Biochemist: The target is a (2Fe-2S) ferredoxin domain-containing protein from Bradymonadales: MKPVDTSFCLAHLLVCVNERHGSSLPSCANKDAEAIYQRLRDWIEAHGMLSRIWLTRTGCLGWCHVQGTTVAIYPQNIWYRALTLEDCDRLIAEHLEPLLR

The starting antibody Fv, numbered sequentially along each chain, is: VH: EVQLQESGPSLVKPSQTLSLTCSVTGDSITNNYWSWIRKFPGNKLEYMGYIGVVGFTYYHPSLKSRISITRDTSKNQYYLQLNSVTTEDTATYYCASYSGKVWGAGTTVTVSS VL: DIVLTQSPATLSVTPGDSVSLSCRASQSVYSALHWYQQKSHESPRLLIKYANKLVSGIPSRFSGSGSGTDFTLSINSVETEDFGMYFCQQTLKLPYTFGGGTKLEIK

Structural biologist: All structures and binding outcomes here are computational predictions, not measurements.

Biochemist: What does VH V54D/Y98I do in the first round?

Structural biologist: It ranks far worse, with no reliable binding pose. Originally, V54 in CDR-H2 rests against target E97, and Y98 in CDR-H3 hydrogen-bonds to target R39. Aspartate may repel the glutamate, and isoleucine cannot make that bond, so either could be responsible.

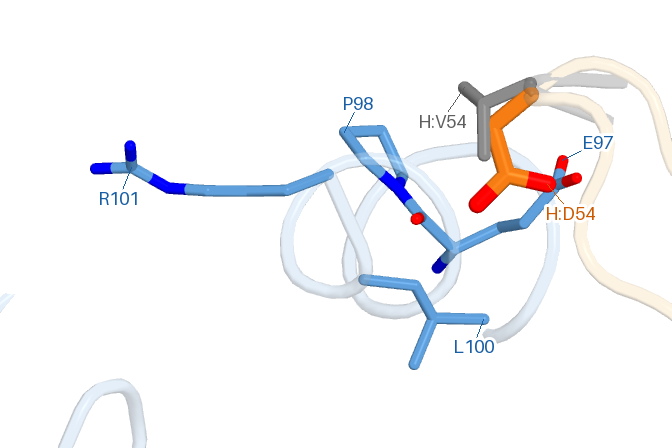
VH V54D overlaid on the earlier pose near E97 and P98, with the old side chain gray, the new orange and target residues blue. Throughout, dashed lines are the polar contacts of just the one model drawn; the text goes by what most predictions agree on, which may be fewer bonds.

Biochemist: And VH Y33V with VL K49R?

Structural biologist: The ranking holds level, so neither is kept. In CDR-H1, Y33 lies against target A93 and E97, whereas the smaller valine only grazes E97. At framework position 49, arginine preserves lysine's salt bridge to target E86.

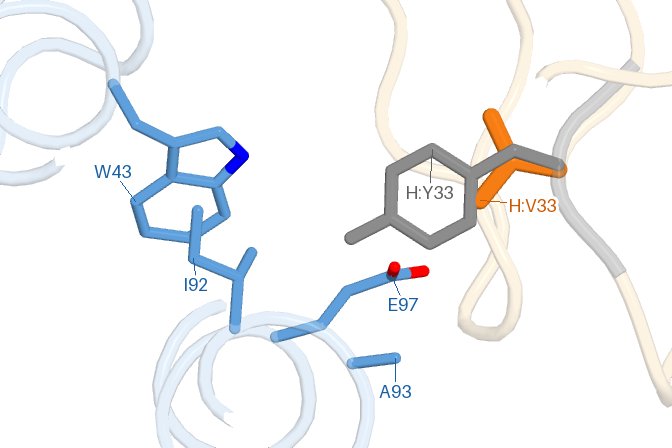
VH Y33V near target A93 and E97.

Biochemist: What about VH Y33M with VL K93R?

Structural biologist: Predicted affinity rises, making this the current lead. Methionine keeps the contact with target A93 but leaves E97. In CDR-L3, arginine stays against target D42 and adds a hydrogen bond to Q38. VH Y50 also gains a bond to target W43. The changes share the credit.

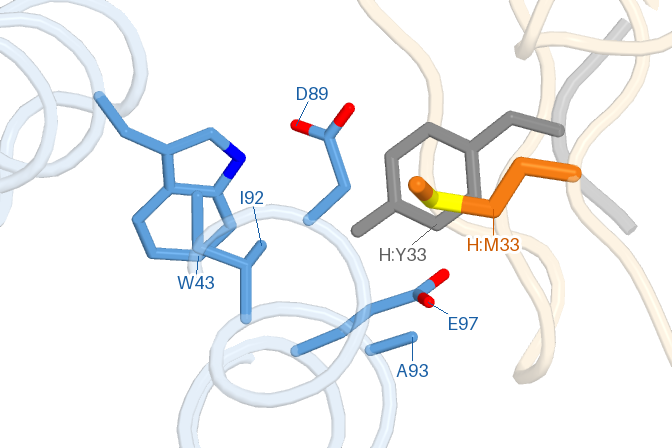
VH Y33M near target W43, I92 and A93.

Biochemist: How does VH Y50A with VL L92Q compare?

Structural biologist: It ranks far below the current lead and has no dependable pose. Alanine removes the CDR-H2 tyrosine's hydrogen bonds to target W43 and H47. Glutamine puts a polar group in CDR-L3 where leucine leans on target R39. Either might matter.

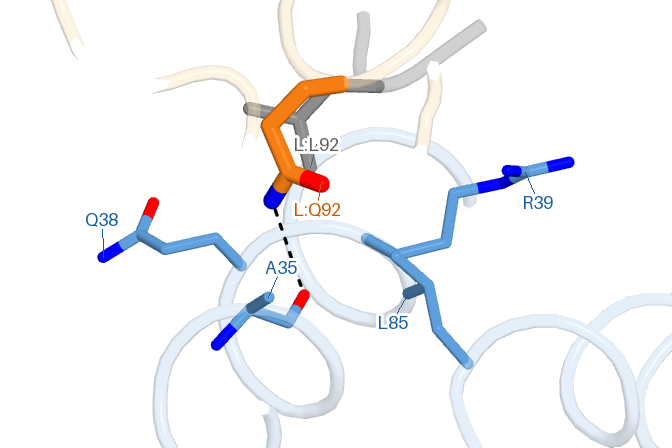
VL L92Q near target A35 and R39.

Biochemist: Next is VH M33W/V54L.

Structural biologist: The pair is predicted to improve binding and becomes the current lead. Where methionine touched target A93, tryptophan covers W43, I92 and A93 and hydrogen-bonds to E97. Its broad ring and NH plausibly suit this hydrophobic patch with an acidic edge. Leucine keeps valine's contacts with target E97 and P98, though its contribution isn't isolated.

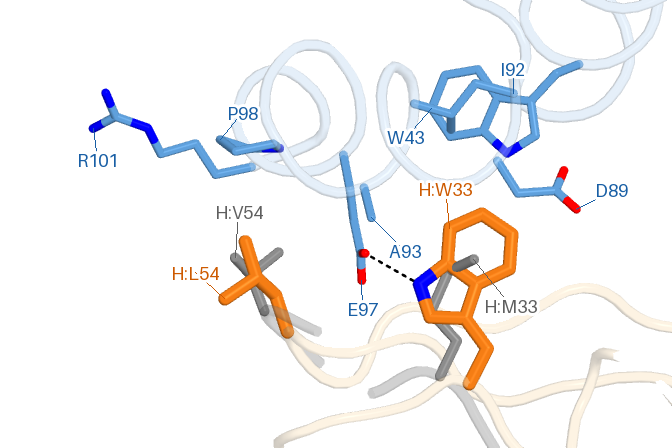
VH M33W/V54L near target W43, I92, A93 and E97.

Biochemist: What happens with VL Y50N/R93Q?

Structural biologist: Predicted affinity falls sharply, and the pose becomes uncertain. Asparagine lacks the ring that Y50, in CDR-L2, lays over target L85 and E86. Glutamine removes the positive charge beside target D42. Both losses could hurt.

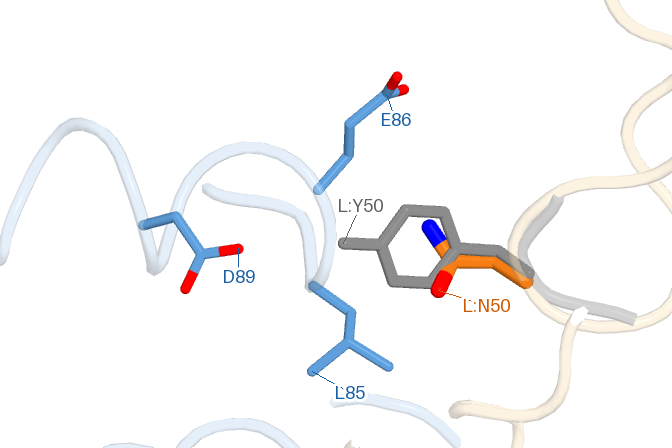
VL Y50N near target L85 and E86.

Biochemist: And VH F56Y with VL Y96F?

Structural biologist: They rank about the same, and the current lead stays. In CDR-H2, tyrosine retains contacts with target E97, L100 and R101, adding a hydrogen bond to R101's backbone. In CDR-L3, phenylalanine still touches target R39 but loses the bond to it. The effects may cancel, or both be small.

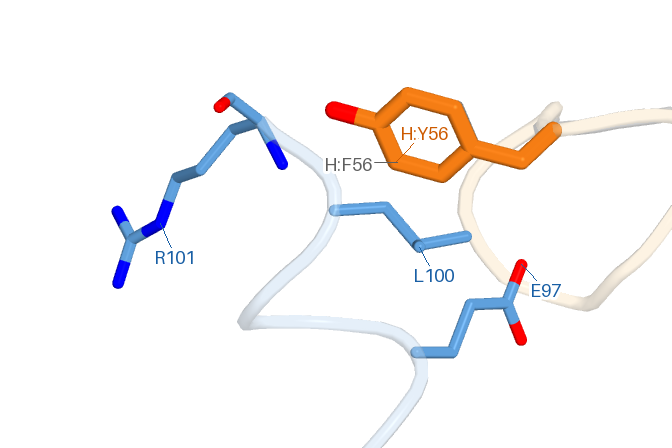
VH F56Y near target E97, L100 and R101.

Biochemist: Then VH W33Y/V53I?

Structural biologist: That ranks far worse. Tyrosine still meets target A93 and bonds to E97, but gives up W43 and I92. In CDR-H2, isoleucine loses valine's backbone bond to target E97 and only brushes A93. VH F56 also leaves E97, so this whole region seems to loosen.

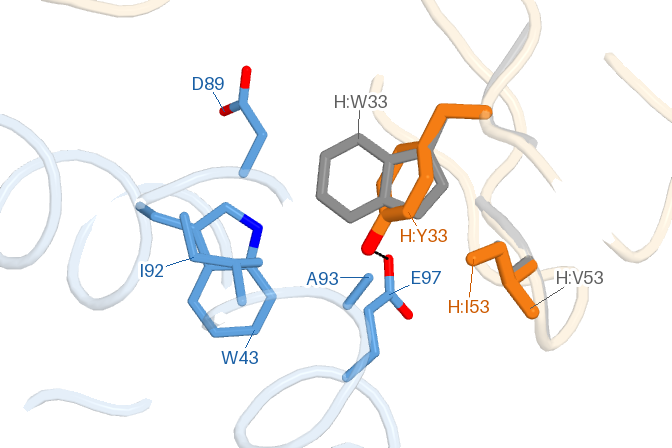
VH W33Y/V53I near target W43, I92, A93 and E97.

Biochemist: How about VH L54R with VL S31A?

Structural biologist: Predicted affinity hardly moves, so neither is adopted. Arginine repeats leucine's backbone bond to target E97 and its contacts with E97 and P98, without forming a salt bridge. In CDR-L1, alanine loses serine's hydrogen bond to target D32, which may therefore be dispensable.

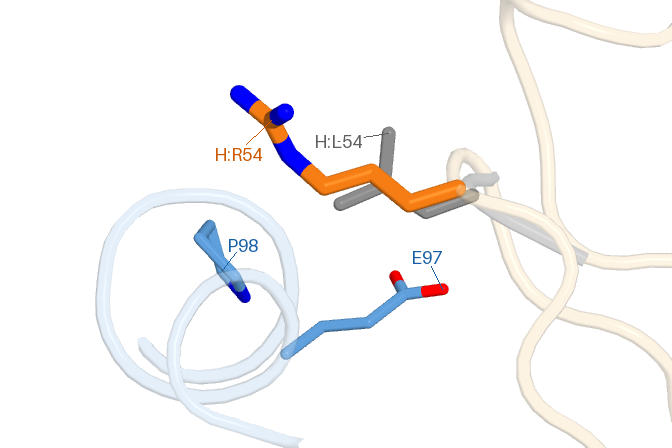
VH L54R near target E97 and P98.

Biochemist: What comes of VH T57N with VL Y96F?

Structural biologist: It ranks better, and both enter the current lead. Threonine in CDR-H2 scarcely reached target H47, while asparagine makes a backbone hydrogen bond to it. Phenylalanine again touches target R39 without bonding, and VL L92 gains a backbone bond to R39. Y96F brought no gain alongside F56Y, which hints at T57N without isolating it.

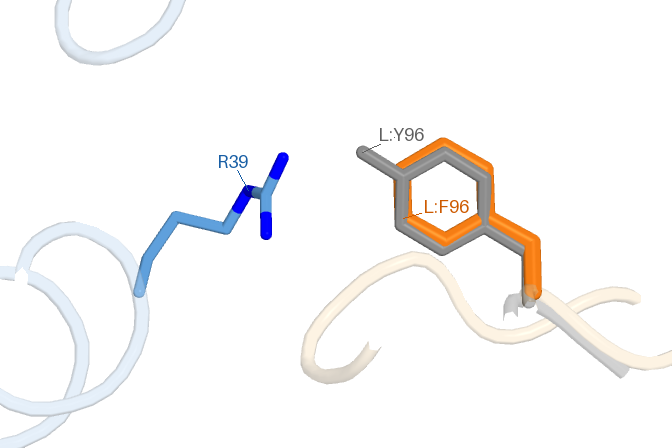
VL Y96F beside target R39.

Biochemist: And VH L54I/Y58R?

Structural biologist: These are predicted to impair binding and are dropped. Isoleucine trades target P98 for L100, while arginine in CDR-H2 keeps tyrosine's contact with target A46 and reaches H47. Meanwhile VH W33 leaves target W43, and VH Y50 loses its bonds to W43 and H47. Those indirect losses may explain the decline.

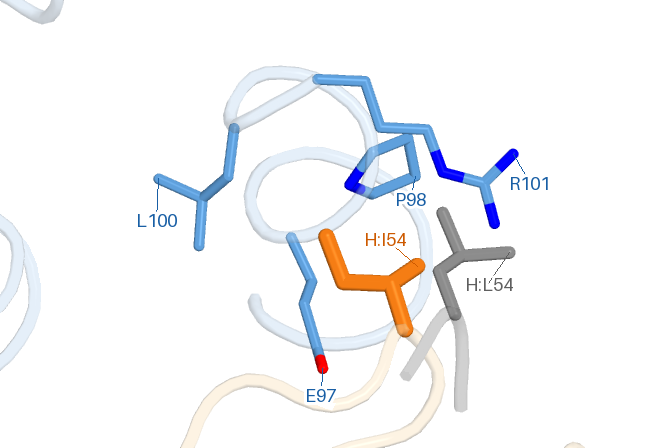
VH L54I near target E97, P98 and L100.

Biochemist: What does VL S31R/L92D give?

Structural biologist: A far worse ranking, without a credible pose. Serine bonded to target D32, and arginine may be too bulky there. Aspartate might seem suited to target R39, but it removes leucine's nonpolar contact with that residue, and target D32 and D42 could repel it.

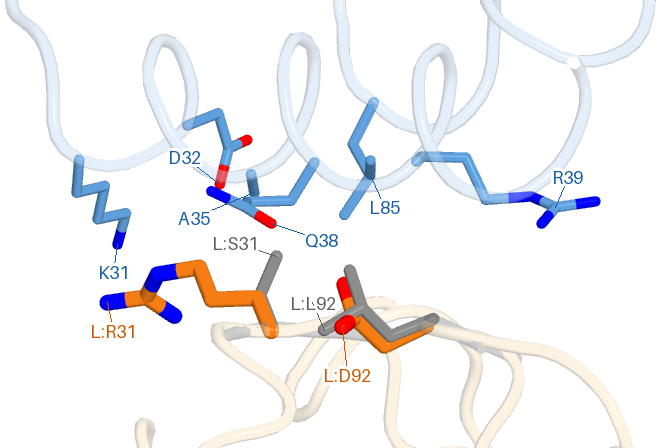
VL S31R/L92D overlaid on the earlier pose near target D32 and R39.

Biochemist: And VH V53N with VL F96D?

Structural biologist: The ranking is essentially unchanged, so the current lead stands. Asparagine preserves valine's backbone bond to target E97. Aspartate loses phenylalanine's contact with target R39 and forms no steady replacement, and VH Y98 leaves target D89. The contacts don't explain why this costs so little.

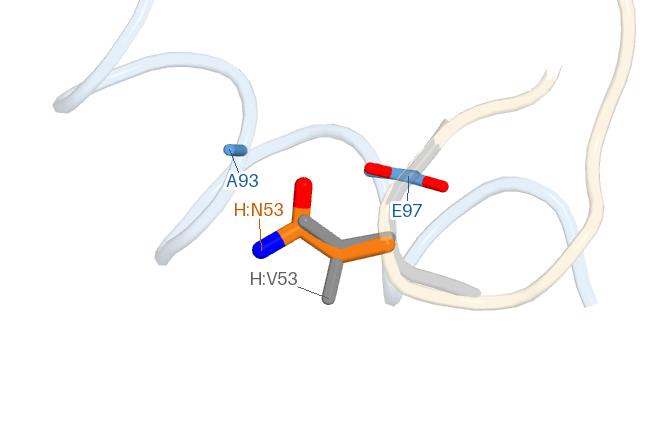
VH V53N near target A93 and E97.

Biochemist: How does VH Y50F with VL Y50D fare?

Structural biologist: It is predicted to impair binding severely, leaving the pose unresolved. In VH, phenylalanine lacks the hydroxyl for bonding to target W43 and H47. In VL, aspartate replaces the ring over target L85 and E86 with a charge that E86 probably repels.

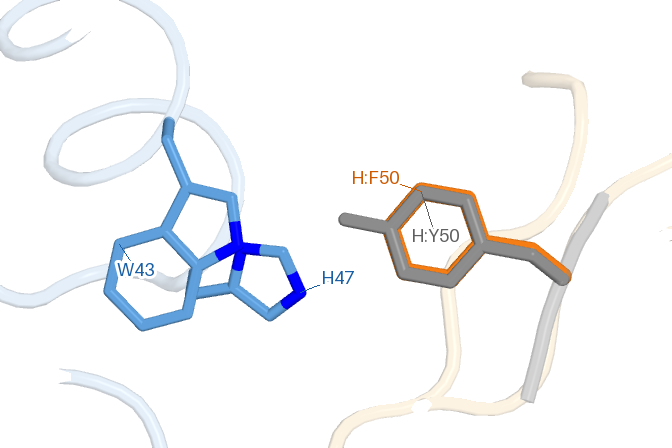
VH Y50F overlaid on the earlier pose near target W43 and H47.

Biochemist: What about VH Y50G with VL R93P?

Structural biologist: Predicted affinity falls steeply, with no trustworthy pose. Glycine removes the side chain facing target W43 and H47. Proline cannot reproduce arginine's interactions with target Q38 and D42, and may distort CDR-L3.

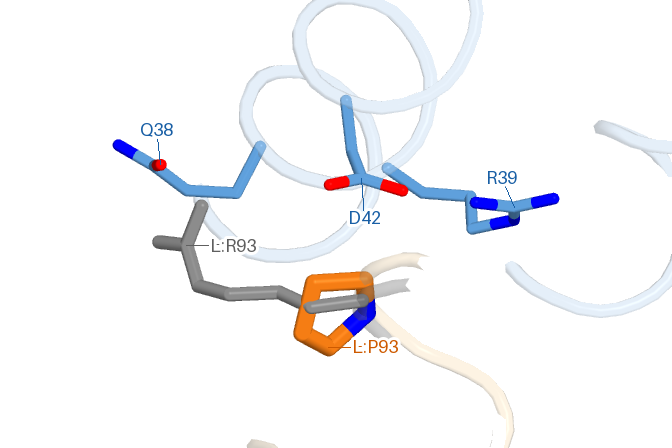
VL R93P overlaid on the earlier pose near target Q38 and D42.

Biochemist: And VH L54Y with VL N52S?

Structural biologist: It ranks level with the current lead and isn't kept. Tyrosine makes leucine's contacts with target E97 and P98, including the backbone bond, which suggests room for varied side chains. At position 52 in CDR-L2, neither residue steadily touches the target.

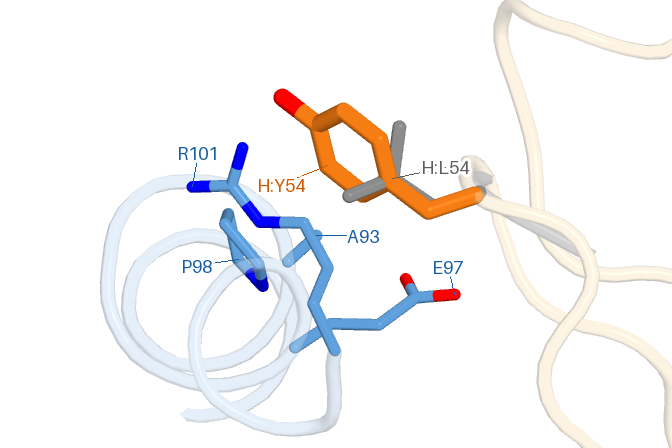
VH L54Y near target E97 and P98.

Biochemist: What about VL L92I/R93K?

Structural biologist: Predicted affinity stays about the same, so neither carries forward. Isoleucine loses the backbone bond to target R39 but touches both R39 and A35. Lysine loses the bond to target Q38 but stays against D42. Keeping a hydrophobic residue followed by a positive one may be enough.

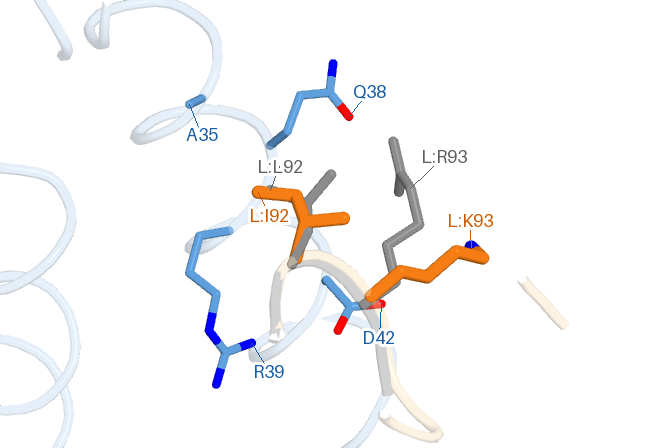
VL L92I/R93K near target A35, Q38, R39 and D42.

Biochemist: Which design comes out best overall?

Structural biologist: The one from round ten, carrying VH Y33W/V54L/T57N and VL K93R/Y96F. It ranks far better than the start, with a confidently predicted interface: VH: EVQLQESGPSLVKPSQTLSLTCSVTGDSITNNWWSWIRKFPGNKLEYMGYIGVLGFNYYHPSLKSRISITRDTSKNQYYLQLNSVTTEDTATYYCASYSGKVWGAGTTVTVSS VL: DIVLTQSPATLSVTPGDSVSLSCRASQSVYSALHWYQQKSHESPRLLIKYANKLVSGIPSRFSGSGSGTDFTLSINSVETEDFGMYFCQQTLRLPFTFGGGTKLEIK

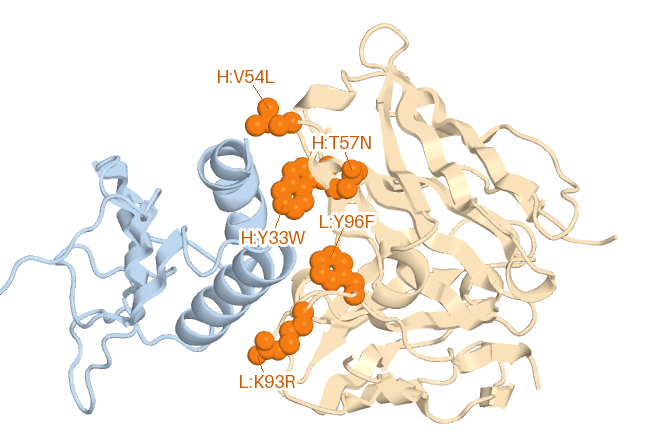
The final complex, target pale blue and binder pale orange, with side chains that differ from the start as orange spheres.

Biochemist: So what does this target want from a binder?

Structural biologist: The predictions favor tryptophan at VH 33, covering target W43, I92 and A93, and tyrosine at VH 50, bonding to W43 and H47. Backbone bonds from VH 53 and 54 hold target E97, and another from VH N57 reaches H47. An aromatic at VH 56 meets target L100 and R101, while VH Y98 bonds to R39 and D89.

In VL, they favor tyrosine at 50 over target L85 and E86, a hydrophobic residue at 92 against R39, and positive side chains at 49 and 93, facing E86 and D42. VH 54 and VL 96 appear fairly tolerant.

They argue against replacing either Y50, shrinking VH W33, making VL 92 polar, removing the charge at VL 93, or placing aspartate beside target E86 or E97. Every round changes two residues, so each warning is an inference from paired changes.